Scientist: The target is a RelE/ParE family toxin of a type II toxin-antitoxin system from Pedobacter: MPLTIVWTETAKETYIYVLDYLDEFWGKKHVNNFIKKTDKVFKLVASNPQMFHNIYENDSVRKGLLHKNCAFLYRISEENIELLAFWDTRQEPFL

The starting binder is a nanobody: QVQLQESGGGLVQAGGSLRLSCAASGRTSSIKAMGWFRQAPGKEREFVAAISWSDGSTYDADSVKGRFAISRDNAKNTVYLQMNSLKPEDTAVYYCAALSNSYLFSDVYFYEYWGQGTQVTVSS

Here is the predicted structure of the unmutated complex.
């Protein structure tokens, strides 16, 4: 019933970058709490893929929030939620 | 390039014990943790245990907590899985895996290198 979460290489790399930042400035306990929170969000998205709105009307790609300052992109397919990227929303590169 | 070689699998009666070994070779400087996963027929590969290279912290799946213990030999880049009080539901192929980050110890998608697996069969 829930779609399967799969990770792109870019999603893995950008997620680790976020975790490295959290570890450096906030410590391992904050990293562990963040991972637990993100796992809950992934489960919710797997069960309710449209819980976040499309970025583009004719695209299966959506932008979700893990934290007020951390966003991610994912793509919906028939069987999968494909995680595409993670980033700090205060430093979003729109260029 | 990292190569992983498991050993120690076999057939054991319920209540028995078994010790798995996994040796890492090649470009091992990138390894931040090593762990064990298992896969029973018709099921997904699941996390069993991991050990961090940096501080020796261990992580266990709830299903094996108190029965299995992971440890390492720093001199040989080798990890061990001591499996006690074995149950028929522990029957699976056990895979050794290596992780290049220090955060996602139980997440199968983040393990980059894998052994070929060793069969553990627990008879009732």
């Amino acid at each position: 019933m829930p779609l399967t979460i799969v990770w792109t290489e870019t999603a893995k790399e950008t997620y680790i970058y976020v975790l490295d930042y959290l570890d450096e400035f906030w410590g391992k306990k904050h990293v562990n709490n963040f991972i637990k929170k993100t796992d809950k969000v992934f489960k919710l998205v797997a069960s309710n893929p449209q819980m976040f709105h499309n970025i583009y009307e004719n695209d299966s790609v959506r932008k979700g929030l893990l934290h007020k300052n951390c966003a991610f992109l994912y793509r919906i397919s028939e069987e999968n939620i494909e995680l595409l990227a993670f980033w700090d929303t205060r430093q979003e590169p729109f260029l | 390039q990292v190569q992983l070689q498991e050993s120690g699998g076999g057939l054991v009666q319920a209540g028995g014990s078994l010790r798995l070994s996994c040796a890492a070779s090649g470009r091992t400087s990138s390894i931040k943790a090593m762990g064990w996963f298992r896969q029973a027929p018709g099921k997904e590969r699941e996390f069993v245990a991991a050990i961090s290279w940096s501080d020796g912290s261990t992580y266990d799946a709830d299903s094996v907590k108190g029965r299995f213990a992971i440890s390492r030999d720093n001199a040989k880049n080798t990890v061990y899985l001591q499996m006690n009080s074995l149950k028929p539901e522990d029957t699976a192929v056990y895979y050794c895996a290596a992780l290049s980050n220090s955060y996602l110890f139980s997440d199968v998608y983040f393990y980059e290198y894998w052994g070929q697996g060793t069969q553990v069969t627990v008879s009732s």

Numbering runs sequentially along each chain, with no antibody scheme. Where is the site?

Colleague: It is a mostly helical surface of the target, where hydrophobic Y15, I16, L19, V31 and I35 lie among charged residues such as K12, D20, D23 and K28, with W7 on a strand. The nanobody meets it through CDR3. All structures and binding effects here are computed, not measured.

Scientist: Take S102P+Y109L in CDR3. The backbone of S102 hydrogen-bonds to target K28, while Y109 packs on target W7 and bonds to K12 and the I5 backbone.

Colleague: Predicted affinity increases, and this mutant becomes the parent sequence. P102 packs against K28, and L109 keeps only the backbone bond to K12. Proline may stiffen the loop, but this pair cannot tell us which change helps.

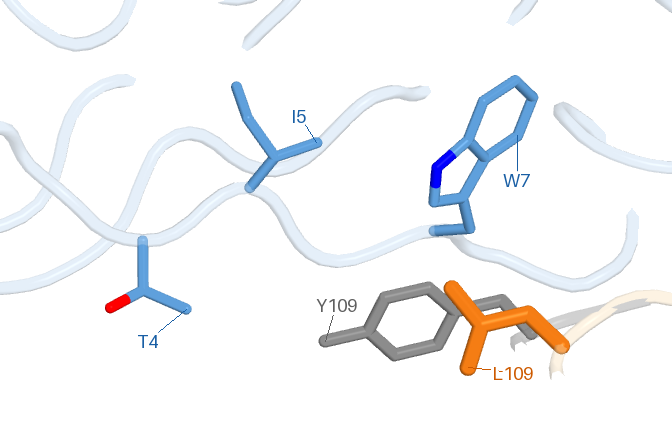
Y109L near target T4, I5 and W7, with the old side chain gray, the new one orange and target residues blue. The close-ups each come from a single predicted structure, whose polar contacts are dashed; the text follows the consensus of the predictions, so the two can differ.

Scientist: What about N101L? N101 rests against target I16.

Colleague: It is predicted to bind far more weakly. Leucine still meets I16, but binder Y103 loses target D23 and K28 while gaining backbone bonds to I16 and D20. The cost may lie in disturbing that tyrosine.

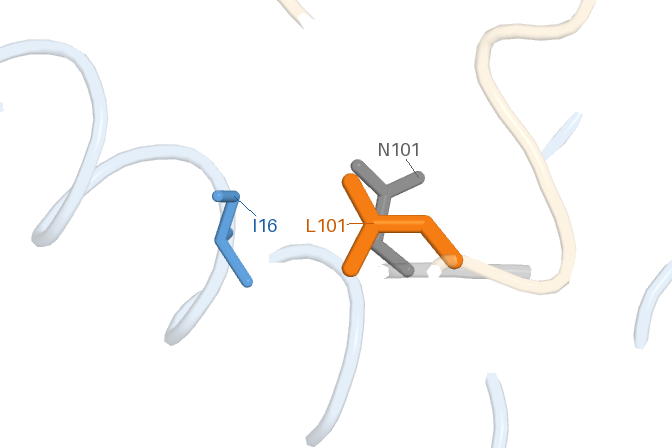
N101L beside target I16.

Scientist: And P102S, undoing the proline that packs on target K28?

Colleague: Predicted affinity is about the same, so proline stays. Serine only grazes K28, suggesting that this contact matters little and that the earlier gain owes more to Y109L.

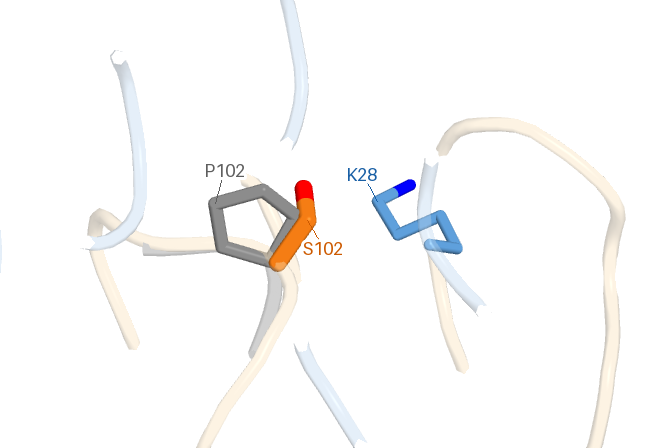
P102S beside target K28.

Scientist: Consider N101L+L109Y. N101 touches target I16, and the L109 backbone bonds to target K12.

Colleague: Predicted affinity decreases sharply. Both contacts persist and Y109 reaches W7, but binder Y103 loses packing on D20 and its hold on D23, and binder D107 nears the like-charged target D39. N101L alone is already costly, so the tyrosine's share is unclear.

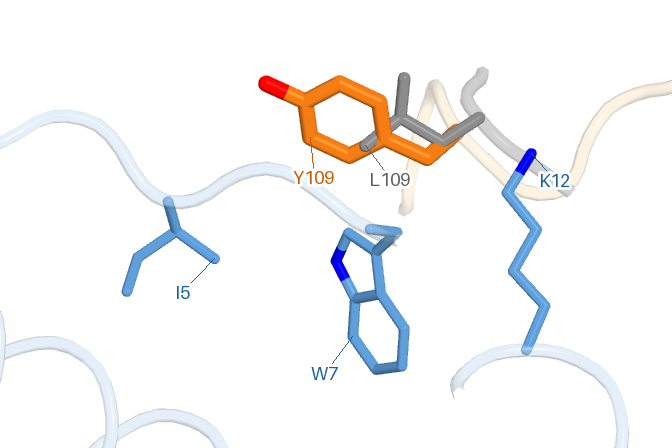
L109Y with target I5, W7 and K12.

Scientist: How does L104I+F110S fare? L104 packs on target Y15, L19 and I35, and F110 on W7, K12, Y15 and I16.

Colleague: Much weaker binding is predicted, with no reliable placement of the nanobody. Serine cannot cover a hydrophobic patch as phenylalanine does, and isoleucine branches closer to the backbone than leucine. Either could be responsible.

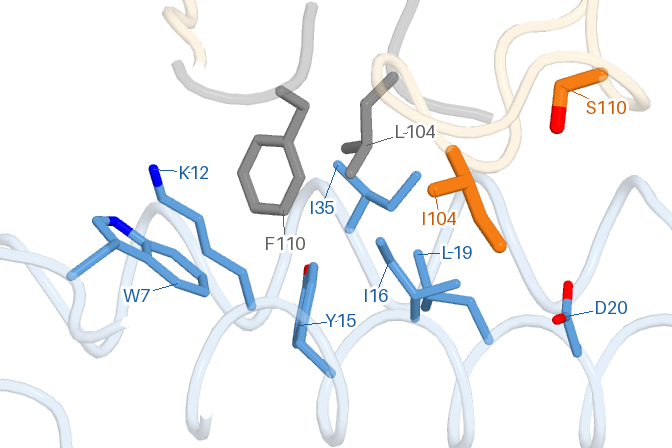
L104I+F110S among target W7, K12, Y15, I16, L19, D20 and I35.

Scientist: Then Y103F. The tyrosine lies against target L19, D20, D23, K28 and V31, hydrogen-bonding to both aspartates.

Colleague: Predicted affinity decreases greatly, and the binding mode becomes uncertain. Only the hydroxyl is removed, so a hydrogen-bond donor facing those acids appears important.

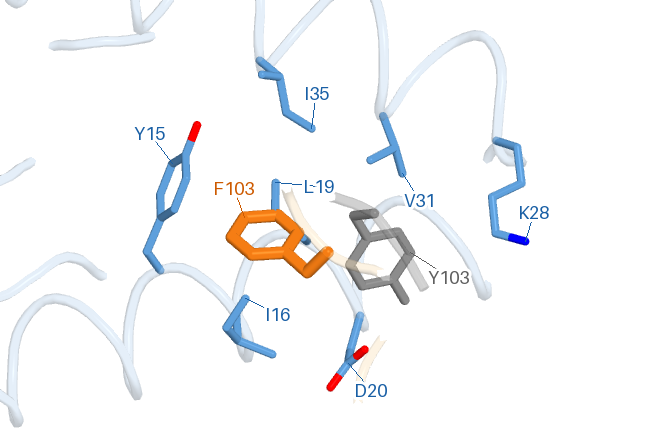
Y103F laid onto the parent's pose, near target L19, D20, K28 and V31.

Scientist: Suppose we take P102D+F110Y. P102 touches target K28, and F110 covers W7, K12, Y15 and I16.

Colleague: That mutant is predicted to bind far more weakly and has no convincing pose. Aspartate might seem to suit K28, but it could alter the loop, or the added hydroxyl could fit poorly in the hydrophobic patch. The effects cannot be separated.

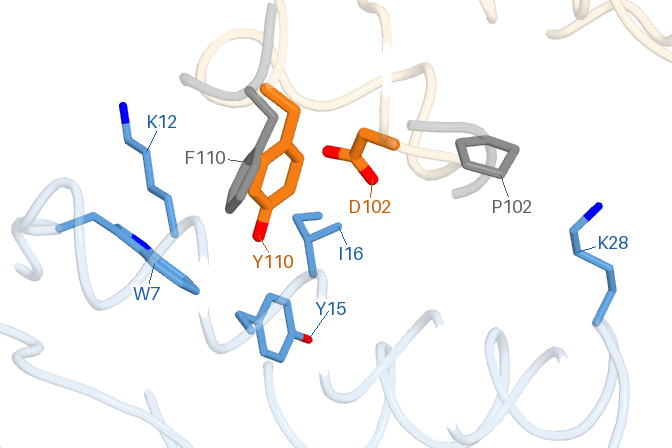
P102D+F110Y laid onto the parent's pose, with target W7, K12, Y15, I16 and K28.

Scientist: What of V108D, at a CDR3 position with no steady target contact?

Colleague: It is predicted to bind more tightly and becomes the parent sequence. D108 has no steady contact either, but the pose shifts. In CDR2, the T58 backbone bonds to target K36, while Y59 packs on K36 and bonds to D39. Binder N101, Y103 and L104 lose packing on I16, K28 and Y15, respectively. The effect seems indirect, perhaps through loop shape.

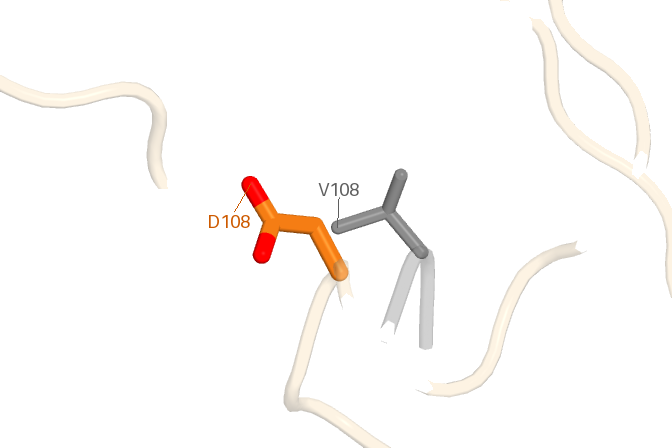
V108D, with no target residue close enough to be drawn.

Scientist: D55 in CDR2 also lacks a steady contact. What does D55Y do?

Colleague: Predicted affinity decreases steeply, leaving no dependable pose. Direct contacts don't explain this, though aspartate may support the CDR2 turn.

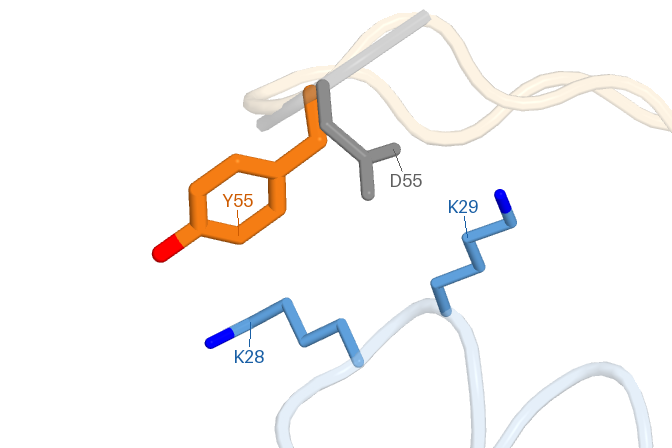
D55Y laid onto the parent's pose, near target K28 and K29.

Scientist: How about Y103R+L109I? Y103 now packs on target L19, D20, V31 and I35 and bonds to D20, while L109 just brushes K12.

Colleague: The prediction is much weaker binding, without a trustworthy pose. Arginine could pair with D20, yet may replace the ring's packing poorly. The isoleucine could contribute too.

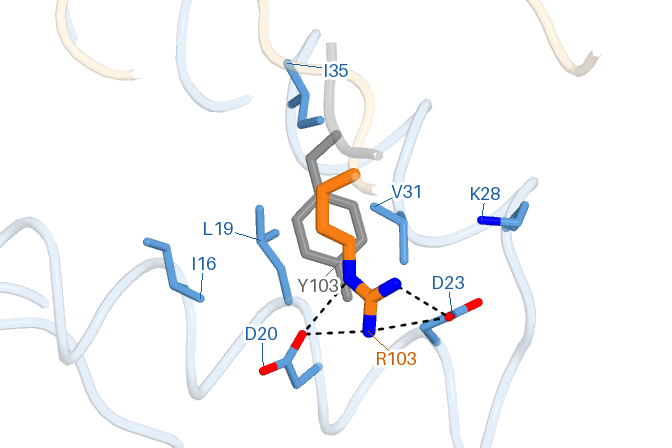
Y103R among target I16, L19, D20, D23, K28, V31 and I35.

Scientist: And L109Y alone, replacing the leucine that skims target K12?

Colleague: Predicted affinity decreases markedly, and no pose is well supported. Leucine's faint contact doesn't explain that. Tyrosine sits here in the starting design, but its bulk may suit the shifted pose poorly.

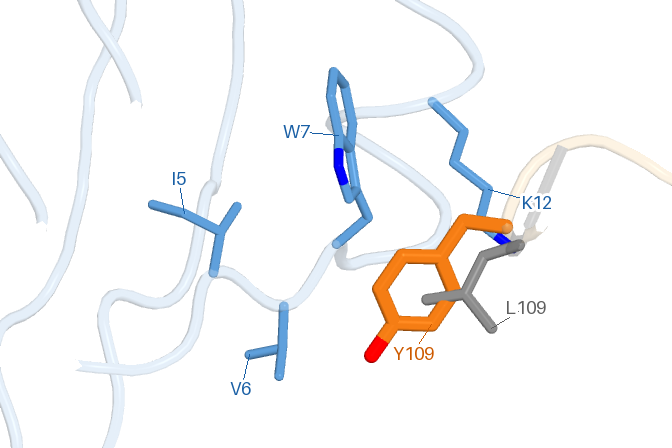
L109Y with target I5, V6, W7 and K12.

Scientist: What does N101L do in this parent sequence, where N101 hardly reaches target I16?

Colleague: Here it is predicted to bind more tightly, and it is carried forward. L101 packs on I16, and binder L109 gains packing on K12. With V108D present, leucine probably restores a hydrophobic contact without upsetting Y103. The same change can have opposite effects in different poses.

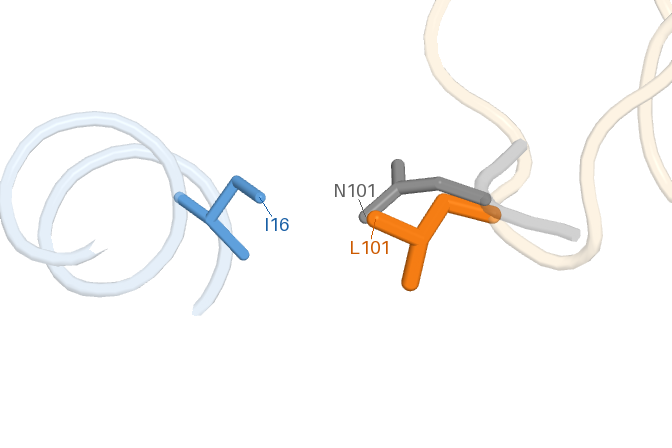
N101L next to target I16.

Scientist: And P102S in this background, with proline still against target K28?

Colleague: Predicted affinity is essentially unchanged, and proline remains. Serine packs on K28 and adds a backbone bond to target N32, with no evident net benefit.

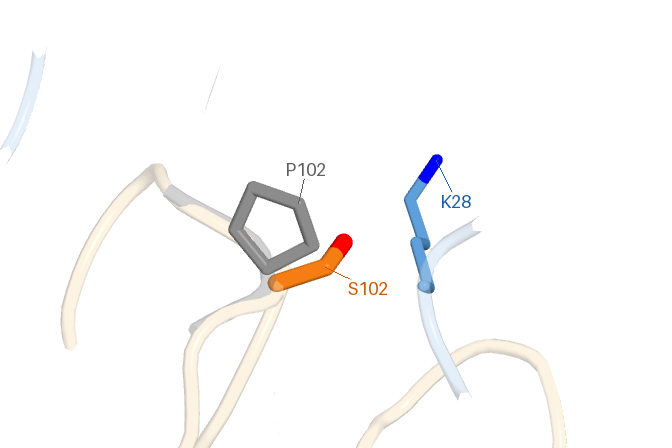
P102S next to target K28.

Scientist: Take L104P. L104 now packs on target N32 and bonds to it through the backbone.

Colleague: It is predicted to bind much more weakly, with no settled pose. Proline lacks a backbone NH and restricts the chain, so it may break that bond or distort the loop.

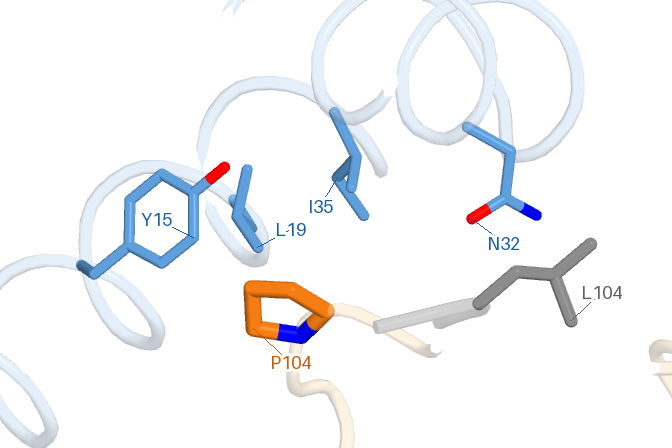
L104P laid onto the parent's pose, with target Y15, L19, N32 and I35.

Scientist: What about Y103W? The tyrosine contacts target L19, D20, D23, V31 and I35, and bonds to D20.

Colleague: Predicted affinity decreases. Tryptophan packs on the same residues but bonds to D23 instead, and binder L101 loses I16. The larger ring seems to put its donor in a different place and unsettle its neighbor.

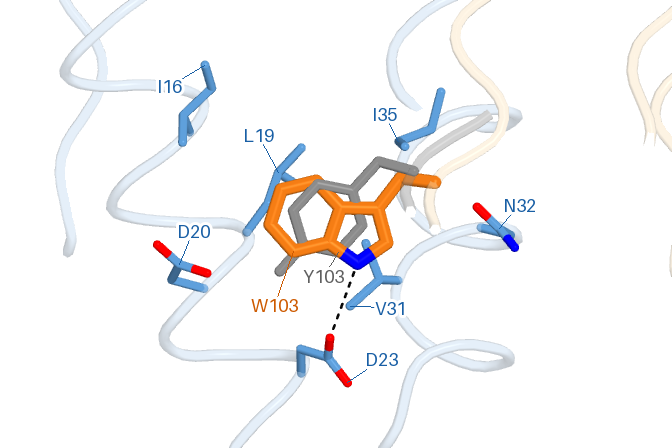
Y103W among target I16, L19, D20, D23, V31, N32 and I35.

Scientist: Consider Y103E+L109A. Y103 has those same contacts, and L109 packs on target W7 and K12.

Colleague: A large decrease in affinity is predicted. E103 keeps L19 and I35 but puts negative charge near D20, while A109 has only a backbone bond to K12. Binder F110 loses Y15, although binder E44 and D107 gain contacts with target T4 and W7. Repulsion and lost packing probably both count.

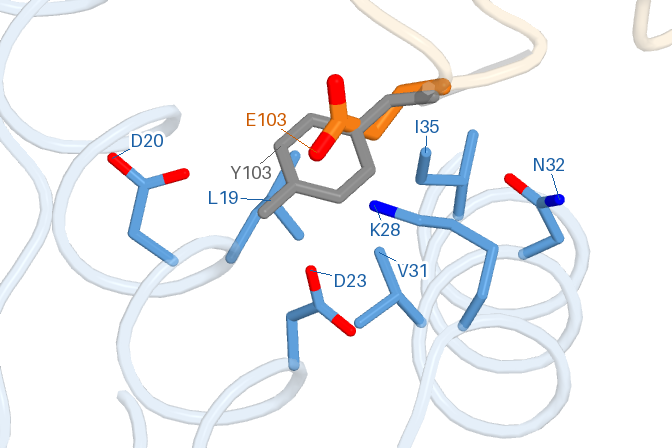
Y103E among target L19, D20, D23, K28, V31, N32 and I35.

Scientist: What happens with T58S, where the CDR2 backbone bonds to target K36?

Colleague: Predicted binding holds about level, so threonine stays. Serine keeps the bond, which presumably has no need of threonine's methyl group.

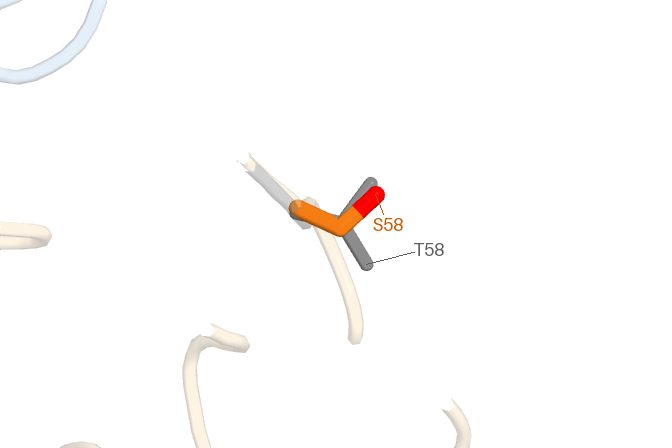
T58S, with no target residue near enough to be drawn.

Scientist: And Y103F+F105Q? Y103 packs around target L19 and bonds to D20, while F105 rests on Y15, L19 and I35.

Colleague: Predicted affinity decreases drastically, and the pose is unresolved. Glutamine probably suits that hydrophobic patch poorly, but Y103F alone is damaging in an earlier parent, so the role of F105 is not isolated.

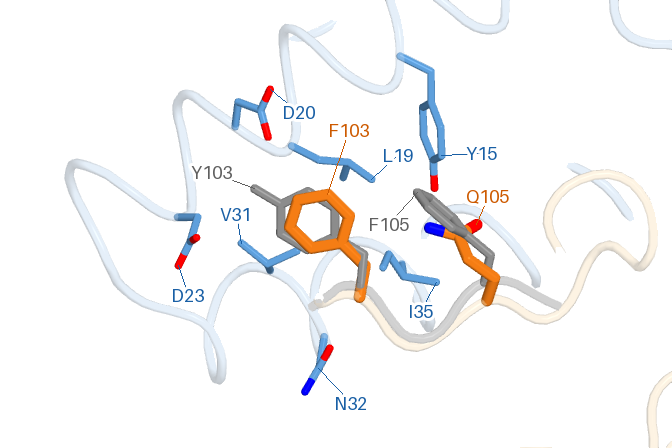
Y103F+F105Q with target Y15, L19, D20, D23, V31, N32 and I35.

Scientist: How does S106L fare? The serine hydrogen-bonds to target D39.

Colleague: This mutant is predicted to bind far more weakly. Leucine packs on D39 but cannot replace the bond. Binder T58 loses its bond to K36, Y59 loses D39, and binder K65 approaches the like-charged target K36. Y103 gains a bond to D23, but the bulkier side chain seems to dislodge CDR2.

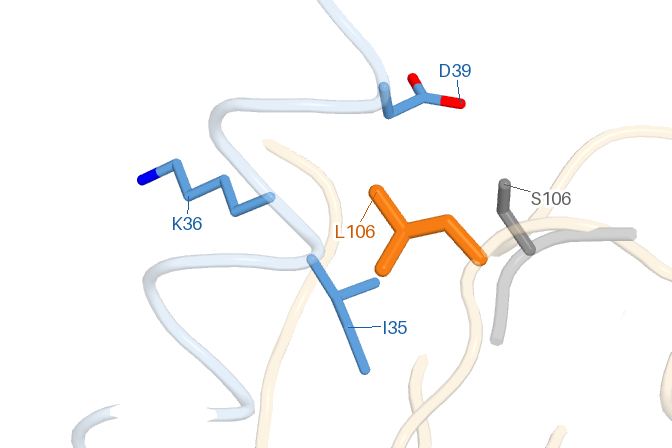
S106L with target I35, K36 and D39.

Scientist: Which design comes out best overall?

Colleague: The one carrying N101L+S102P+V108D+Y109L. It is predicted to bind far more tightly than the start, with a confidently modelled interface.

Its sequence is: QVQLQESGGGLVQAGGSLRLSCAASGRTSSIKAMGWFRQAPGKEREFVAAISWSDGSTYDADSVKGRFAISRDNAKNTVYLQMNSLKPEDTAVYYCAALSLPYLFSDDLFYEYWGQGTQVTVSS

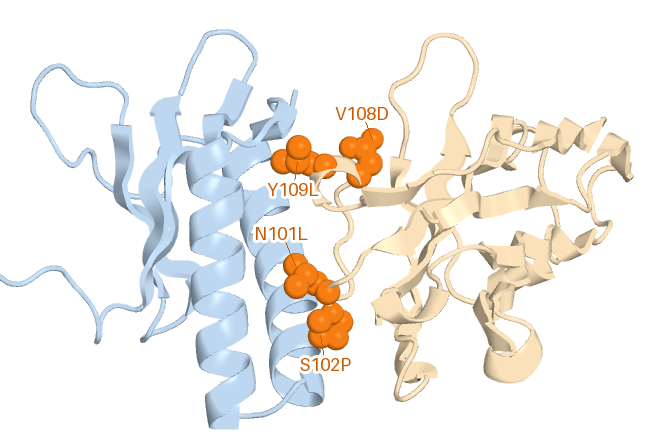
The final complex, with the target pale blue, the binder pale orange and the changed side chains as orange spheres.

Scientist: So what does this target want from a binder?

Colleague: The predictions favor a hydrophobic CDR3 face with well-placed hydrogen bonds at its edges. Binder Y103 has the clearest requirement: a ring against target L19, V31 and I35, plus a hydroxyl for D20. Binder F105 and F110 cover the surface from W7 to I35, though neither is changed alone. Leucine suits position 109, against W7 and K12, and position 101, against I16, the latter only once D108 is present.

On the polar side, the predictions favor a small donor at binder 106 for target D39, and a residue at 104 that preserves the backbone bond to N32. In the model, binder Y59 also bonds to D39, D107 to W7, and the T58 backbone to K36. Serine is tolerated at 58 and 102.

They disfavor replacing Y103, especially by removing its hydroxyl or setting an acid beside target D20, along with proline at 104, leucine at 106 and tyrosine at 55 or 109. Aspartate is favored at binder 55 and 108, even though neither steadily touches the target.